Student: The target is HpaR, the bacterial homoprotocatechuate degradation operon regulator: MRQFDRSLPMALLKAREAVMRKFTPHLREHGLSAQQWRVLRALVESGTLDATEIAERCALLMPSLSRIVQNLEKRGLIVRVAKRADLRRSLVSLTPQGTALFEKIAPQSEERYRYITEKFGYGKLELLYELLDELVEKLEDDSTA

The starting minibinder has 69 residues: MKKNLTKEEKELIAEKADLLIDAMEAAKRVMERAWKKEGTVTKEEFERFVADTEFVMSILDDLIEELSQ

The two are predicted to dock like this:
Amino acid sequence: MRQFDRSLPMALLKAREAVMRKFTPHLREHGLSAQQWRVLRALVESGTLDATEIAERCALLMPSLSRIVQNLEKRGLIVRVAKRADLRRSLVSLTPQGTALFEKIAPQSEERYRYITEKFGYGKLELLYELLDELVEKLEDDSTA
Amino acid sequence: MKKNLTKEEKELIAEKADLLIDAMEAAKRVMERAWKKEGTVTKEEFERFVADTEFVMSILDDLIEELSQ
Repeated sequence: MRQFDRSLPMALLKAREAVMRKFTPHLREHGLSAQQWRVLRALVESGTLDATEIAERCALLMPSLSRIVQNLEKRGLIVRVAKRADLRRSLVSLTPQGTALFEKIAPQSEERYRYITEKFGYGKLELLYELLDELVEKLEDDSTA
Repeated sequence: MKKNLTKEEKELIAEKADLLIDAMEAAKRVMERAWKKEGTVTKEEFERFVADTEFVMSILDDLIEELSQ
């Protein structure tokens, strides 16, 4: 029988919840979910993206992206630059209001990253990133194992 | 009155909404795999699950925005 605290999915869930509790309260003060923030961040990094690129970068299913785009567009934070009947072909970018909101929030996010890095340790955090990336890669490439 | 929530109470509710959004996204990924990779769920079952969860997630998006005002 497997010990309860040696469950990898449970350990990852607990770690994720602890991190999210530190990273996300400031987003909600500005009316943003964590999913919405990931979309805004992807657009800042790349300027204009089509919806498929956003979904892949943000680890979102297309219906979730459609919901998020509709919400952010209604709020004036993003705009569809080349509107298409098929959302997957639409190009999306930040409005000036979306950029201003990102710039207001980003320093708070960077401070939360700094806090976690200092609290946990730079070296341990870098190792953790490497281990997580390798775990995902091995499990997703394992169709022949 | 319900409109007299403190800032701390608003953040607690918004946090729960945000956690539900994430949990529902994870559940949709499990259902997508069940449909596409494992064949244990029909396409119609997956699409119904997605439609229902997207409706709830839309309400939760709105709740987070409203609590910030």

Where do they meet?

Tutor: Binder helix 1 runs past the target's Arg28, Ser33 and Ala34 to its Ala59–Leu61 loop, while helix 2 meets target Pro63, Ser64, Arg67 and Arg75. Nothing is measured in a lab: structures and outcomes alike are computed. Each trial edits the best design so far, called the template.

Student: Is weaker binding predicted with glutamate in place of Asp18 and aspartate in place of Glu25, both in helix 1?

Tutor: Yes, far weaker binding is predicted. Asp18 pairs with target Arg28 and hydrogen-bonds to Ala34's backbone; Glu25 hydrogen-bonds to target Ser64 and Leu61's backbone. The variant has no reliable placement. Both charges remain, so reach probably matters at one or both positions.

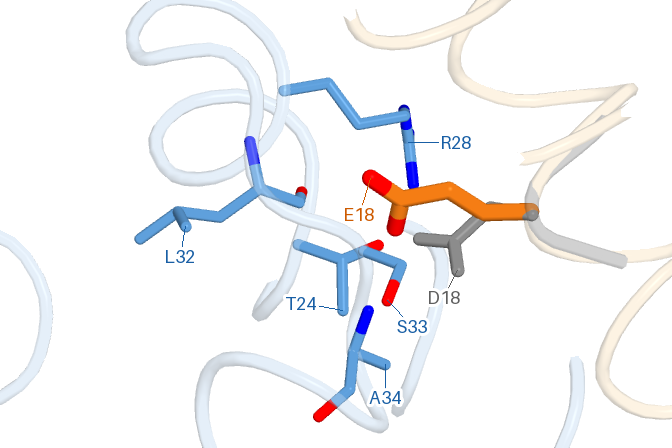
Glutamate (orange) in place of Asp18 (gray), overlaid on the template's pose near target Arg28 and Ala34 (blue). These views use one predicted model apiece and draw its polar contacts as dashes; only those that persist from model to model count as bonds in the text.

Student: Could tyrosine in place of Ala14 and phenylalanine in place of Glu54 cost the binder some of its modelled grip?

Tutor: Yes, the predicted grip loosens greatly. Ala14, in helix 1, rests against target Arg28; Glu54, in helix 2, bonds with target Ser64 and Arg67. No dependable pose emerges. Crowding at 14 or lost polar bonds at 54 could be responsible.

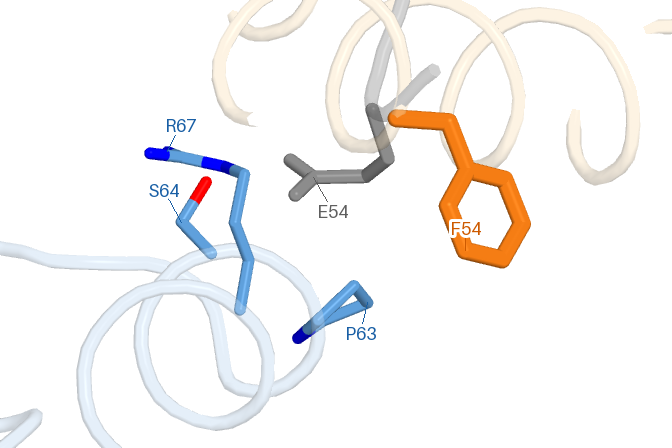
Phenylalanine in place of Glu54, overlaid on the template's pose by target Ser64 and Arg67.

Student: Does tyrosine in place of Glu65, in helix 2, lose computed affinity?

Tutor: Yes, predicted affinity is lost. The ring still lies against target Arg75, but glutamate's salt bridge is gone, which plausibly explains the drop.

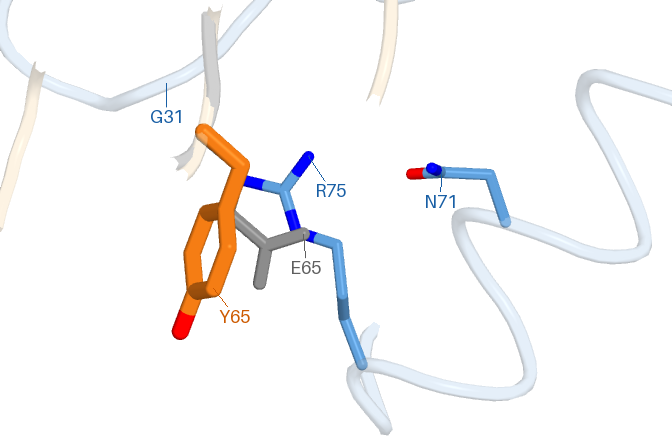
Tyrosine in place of Glu65, near target Arg75.

Student: If tyrosine in place of Glu32 were the only difference, would predicted binding remain the same?

Tutor: No, it is predicted to increase. This helix 1 glutamate only grazes target Leu61, whereas tyrosine settles against it. An aromatic ring likely suits leucine better than a charge does. Tyr32 joins the template.

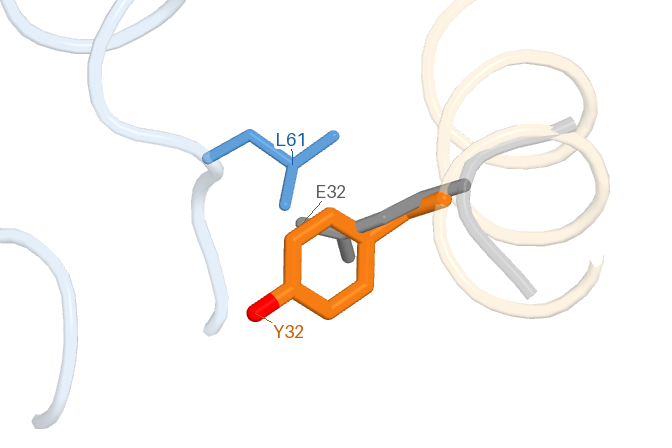
Tyrosine in place of Glu32, beside target Leu61.

Student: Is poorer binding expected from arginine in place of Glu54 and isoleucine in place of Met57?

Tutor: Yes, much poorer binding is expected. Both original helix 2 residues touch target Arg67, and the variant cannot be placed confidently. Arginine may repel where glutamate attracted, though isoleucine's share is unknown.

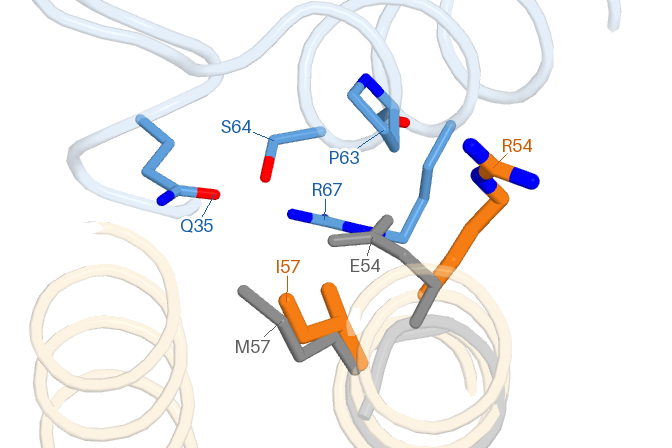
Arginine in place of Glu54 and isoleucine in place of Met57, overlaid on the template's pose near target Arg67.

Student: Could valine in place of Ala14 loosen the predicted grip?

Tutor: Yes, the modelled grip loosens sharply, leaving no trustworthy pose. Space against target Arg28 seems too tight for even a branched valine, which also fits the tyrosine trial at 14.

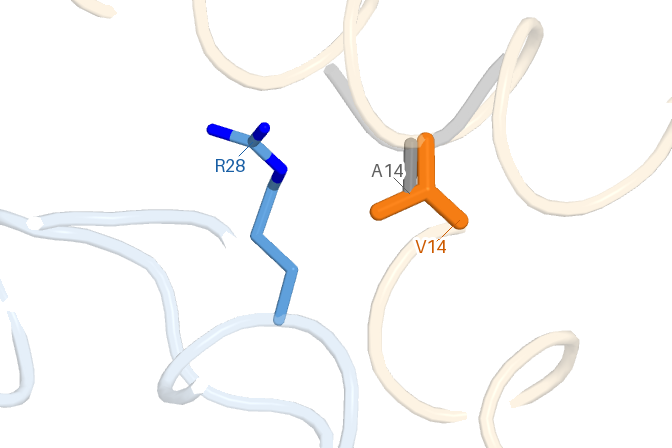
Valine in place of Ala14, beside target Arg28.

Student: Is computed affinity lost with lysine in place of Arg29 and tyrosine in place of Glu65?

Tutor: No, predicted affinity rises, and both enter the template. Lys29, in helix 1, keeps the hydrogen bond to target Ala59's backbone and leans on Leu61 instead of Ala59. Tyr65 again touches target Arg75 without a salt bridge, and binder Ser58 eases off target Arg67. Tyr65 alone hurt an earlier template, so lysine may be the help, but it is never tested alone.

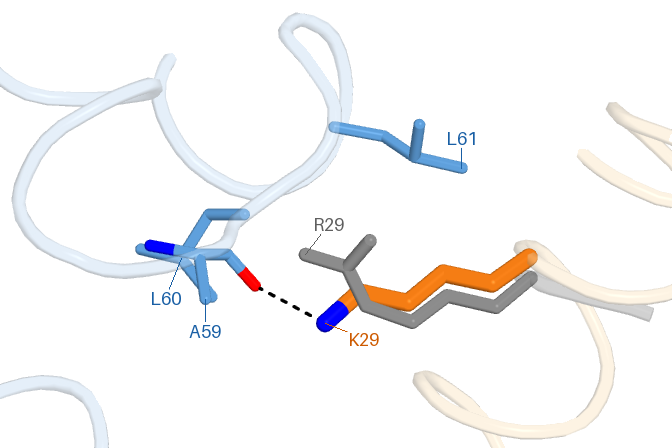
Lysine in place of Arg29, by target Ala59 and Leu61.

Student: With proline in place of Asp18 and glycine in place of Asp61, would modelled binding stay the same?

Tutor: No, it is predicted to fall steeply, and the pose becomes uncertain. The aspartates form salt bridges to target Arg28 and Arg67, one from each helix. Neither replacement can do that, and both tend to destabilize helices.

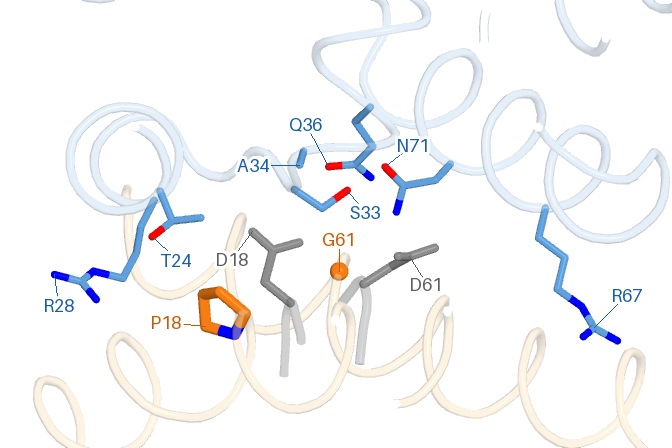
Proline in place of Asp18 and glycine in place of Asp61, near target Arg28 and Arg67.

Student: Would weaker binding be expected with tryptophan in place of Met57?

Tutor: Yes, far weaker binding is predicted. Tryptophan still touches target Arg67, but binder Glu54 loses its contact with target Pro63 and its hydrogen bond to Ser64. The bulky ring may push that neighbour out of position.

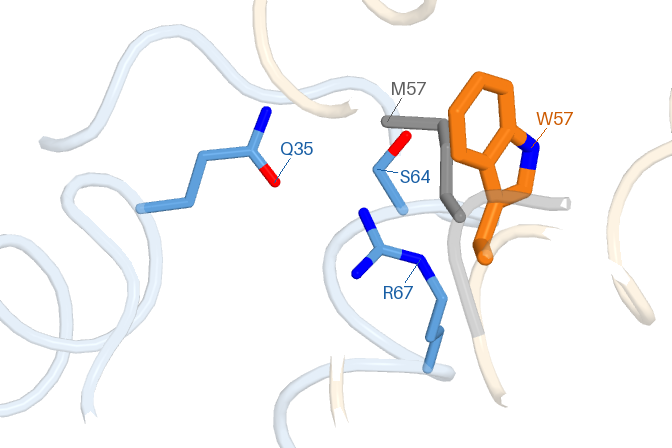
Tryptophan in place of Met57, near target Ser64 and Arg67.

Student: Could valine in place of Glu25 and glutamate in place of Asp62 cost some modelled grip?

Tutor: Yes, much of the predicted grip goes, and no convincing pose remains. Valine cannot make Glu25's hydrogen bonds, whereas Asp62, in helix 2, only brushes target Asn71. That makes valine the likelier cause, without isolating it.

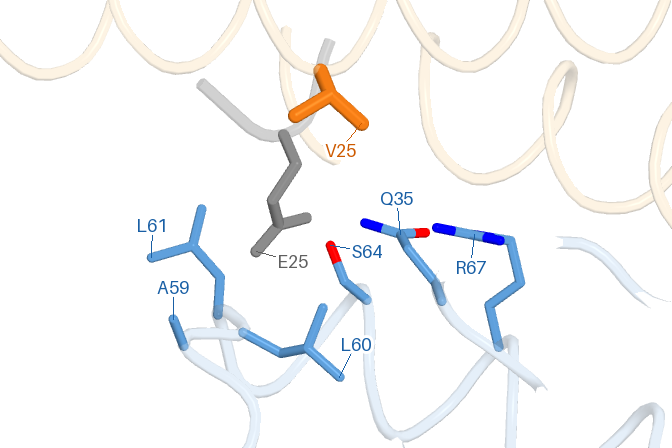
Valine in place of Glu25, by target Leu61 and Ser64.

Student: Does alanine in place of Met57 lose computed affinity?

Tutor: No, it gains predicted affinity and joins the template. Alanine keeps the contact with target Arg67. Given tryptophan's result, a small, helix-friendly side chain probably gives that arginine and binder Glu54 room.

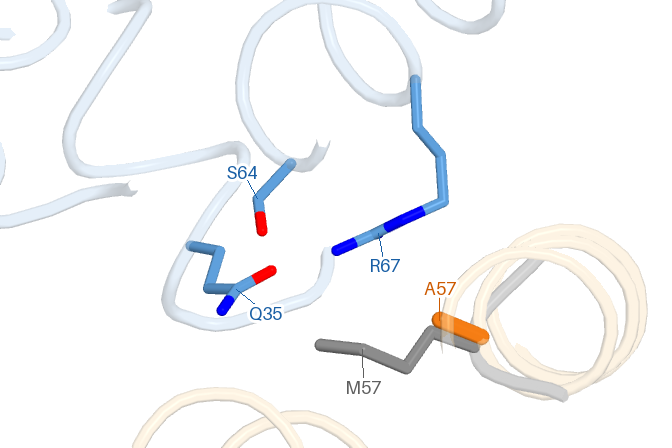
Alanine in place of Met57, near target Arg67.

Student: If only glycine in place of Ser58 differed, would modelled binding hold?

Tutor: Yes, it is predicted to remain about the same. Either residue at this helix 2 position scarcely reaches target Arg67, so little seems at stake. The template keeps serine.

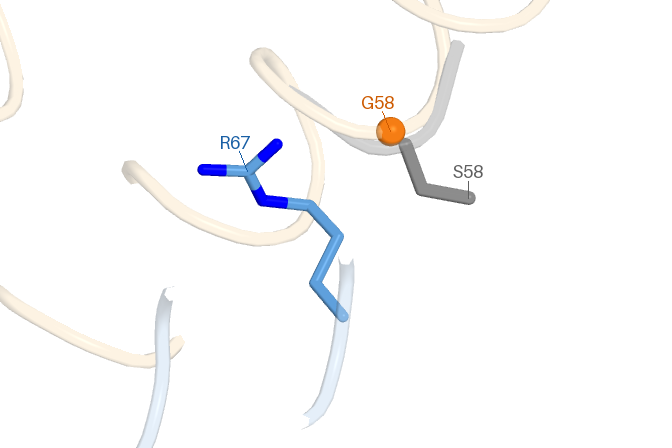
Glycine in place of Ser58, near target Arg67.

Student: Is weaker binding predicted with alanine in place of Leu19, in helix 1?

Tutor: Yes, weaker binding is expected. Neither residue steadily touches the target, but neighbouring Asp18 stops packing against target Arg28. Leucine may support that arrangement indirectly.

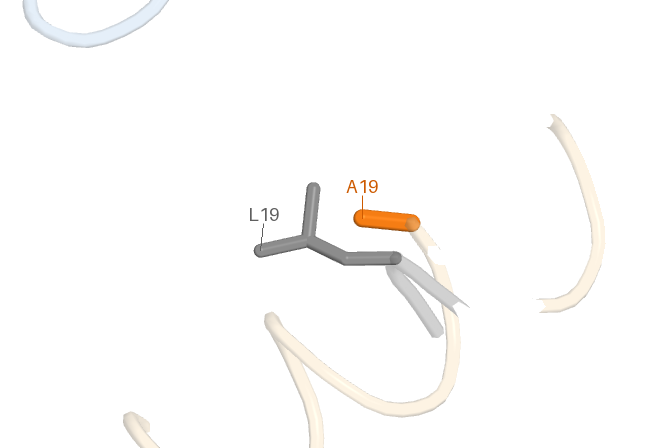
Alanine in place of Leu19, with no target residue close enough to draw.

Student: Could arginine in place of Met31 and methionine in place of Ala34, both in the binder's helix 1, loosen its modelled grip?

Tutor: Yes, the predicted grip loosens drastically, with no reliable pose. Neither original residue has a lasting target contact, so contacts don't explain it. Added charge or bulk might disturb the binder's own fold.

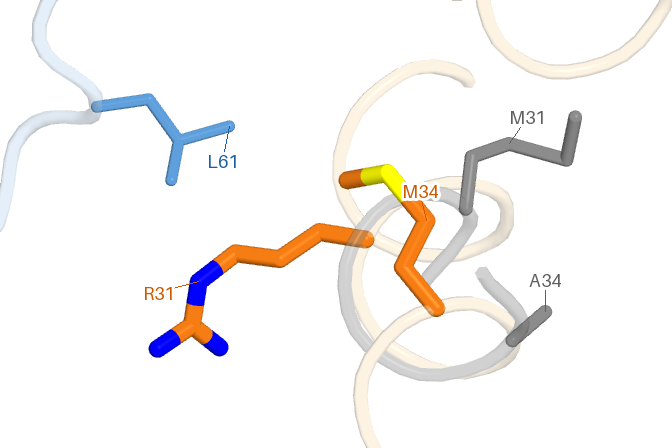
Arginine in place of Met31 and methionine in place of Ala34, overlaid on the template's pose near target Leu61.

Student: Does glutamine in place of Glu25 lose computed affinity?

Tutor: Yes, a great deal of predicted affinity is lost. Glutamine keeps the hydrogen bond to target Ser64, but leaves Leu60 and bonds to Ala59's backbone instead of Leu61's. Binder Lys28 takes over from Lys29 against that leucine. With the aspartate and valine trials, this suggests the loop needs both glutamate's length and its charged, hydrogen-bond-accepting tip.

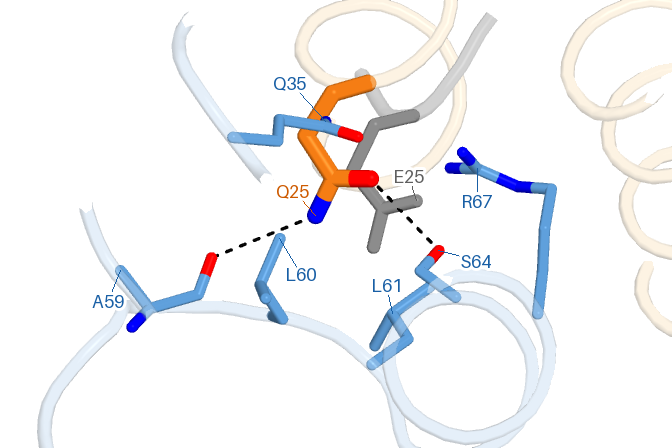
Glutamine in place of Glu25, by target Ala59, Leu61 and Ser64.

Student: Were leucine in place of Met24 the only difference, would modelled binding remain the same?

Tutor: Yes, roughly, in the prediction. Neither hydrophobic residue holds a target contact from this helix 1 position. Binder Glu54 stops packing against target Ser64, at no evident cost. The template keeps methionine.

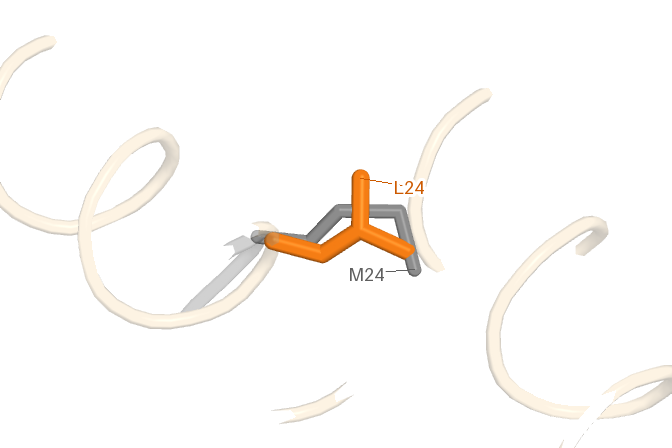
Leucine in place of Met24, with no target residue close enough to draw.

Student: Which design comes out best?

Tutor: The one carrying Lys29, Tyr32, Ala57 and Tyr65: MKKNLTKEEKELIAEKADLLIDAMEAAKKVMYRAWKKEGTVTKEEFERFVADTEFVASILDDLIYELSQ

It is predicted to bind far better than the start, with a confidently modelled interface, although Tyr32's contact with target Leu61 is no longer a steady one.

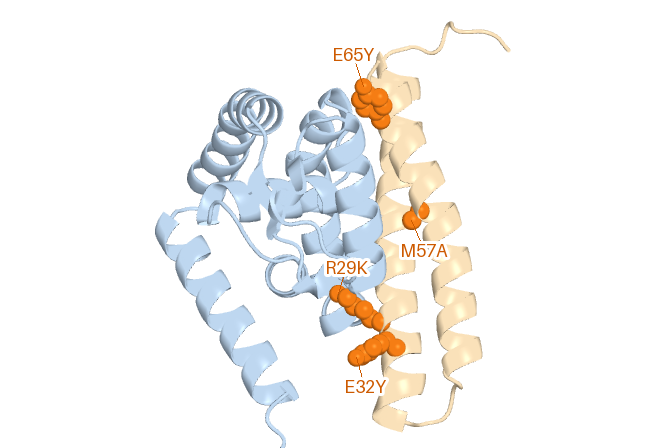
The final complex, with the target pale blue, the binder pale orange and the changed side chains as orange spheres.

Student: So what does this target want?

Tutor: The predictions favor acidic side chains facing its arginines: binder Asp18 at Arg28, and Glu54 and Asp61 at Arg67, though these are only edited in pairs. They clearly favor Glu25 reaching the target's Leu61 backbone and Ser64, and small alanines at binder positions 14 and 57. Near target Leu61, they favor tyrosine at 32 and, less certainly, lysine at 29. Tyr65 is carried along without evidence that it helps.

They argue against bulk at 14 or 57, against removing the charge at 25, and against assuming that residues without target contacts, such as binder Leu19, are free to change.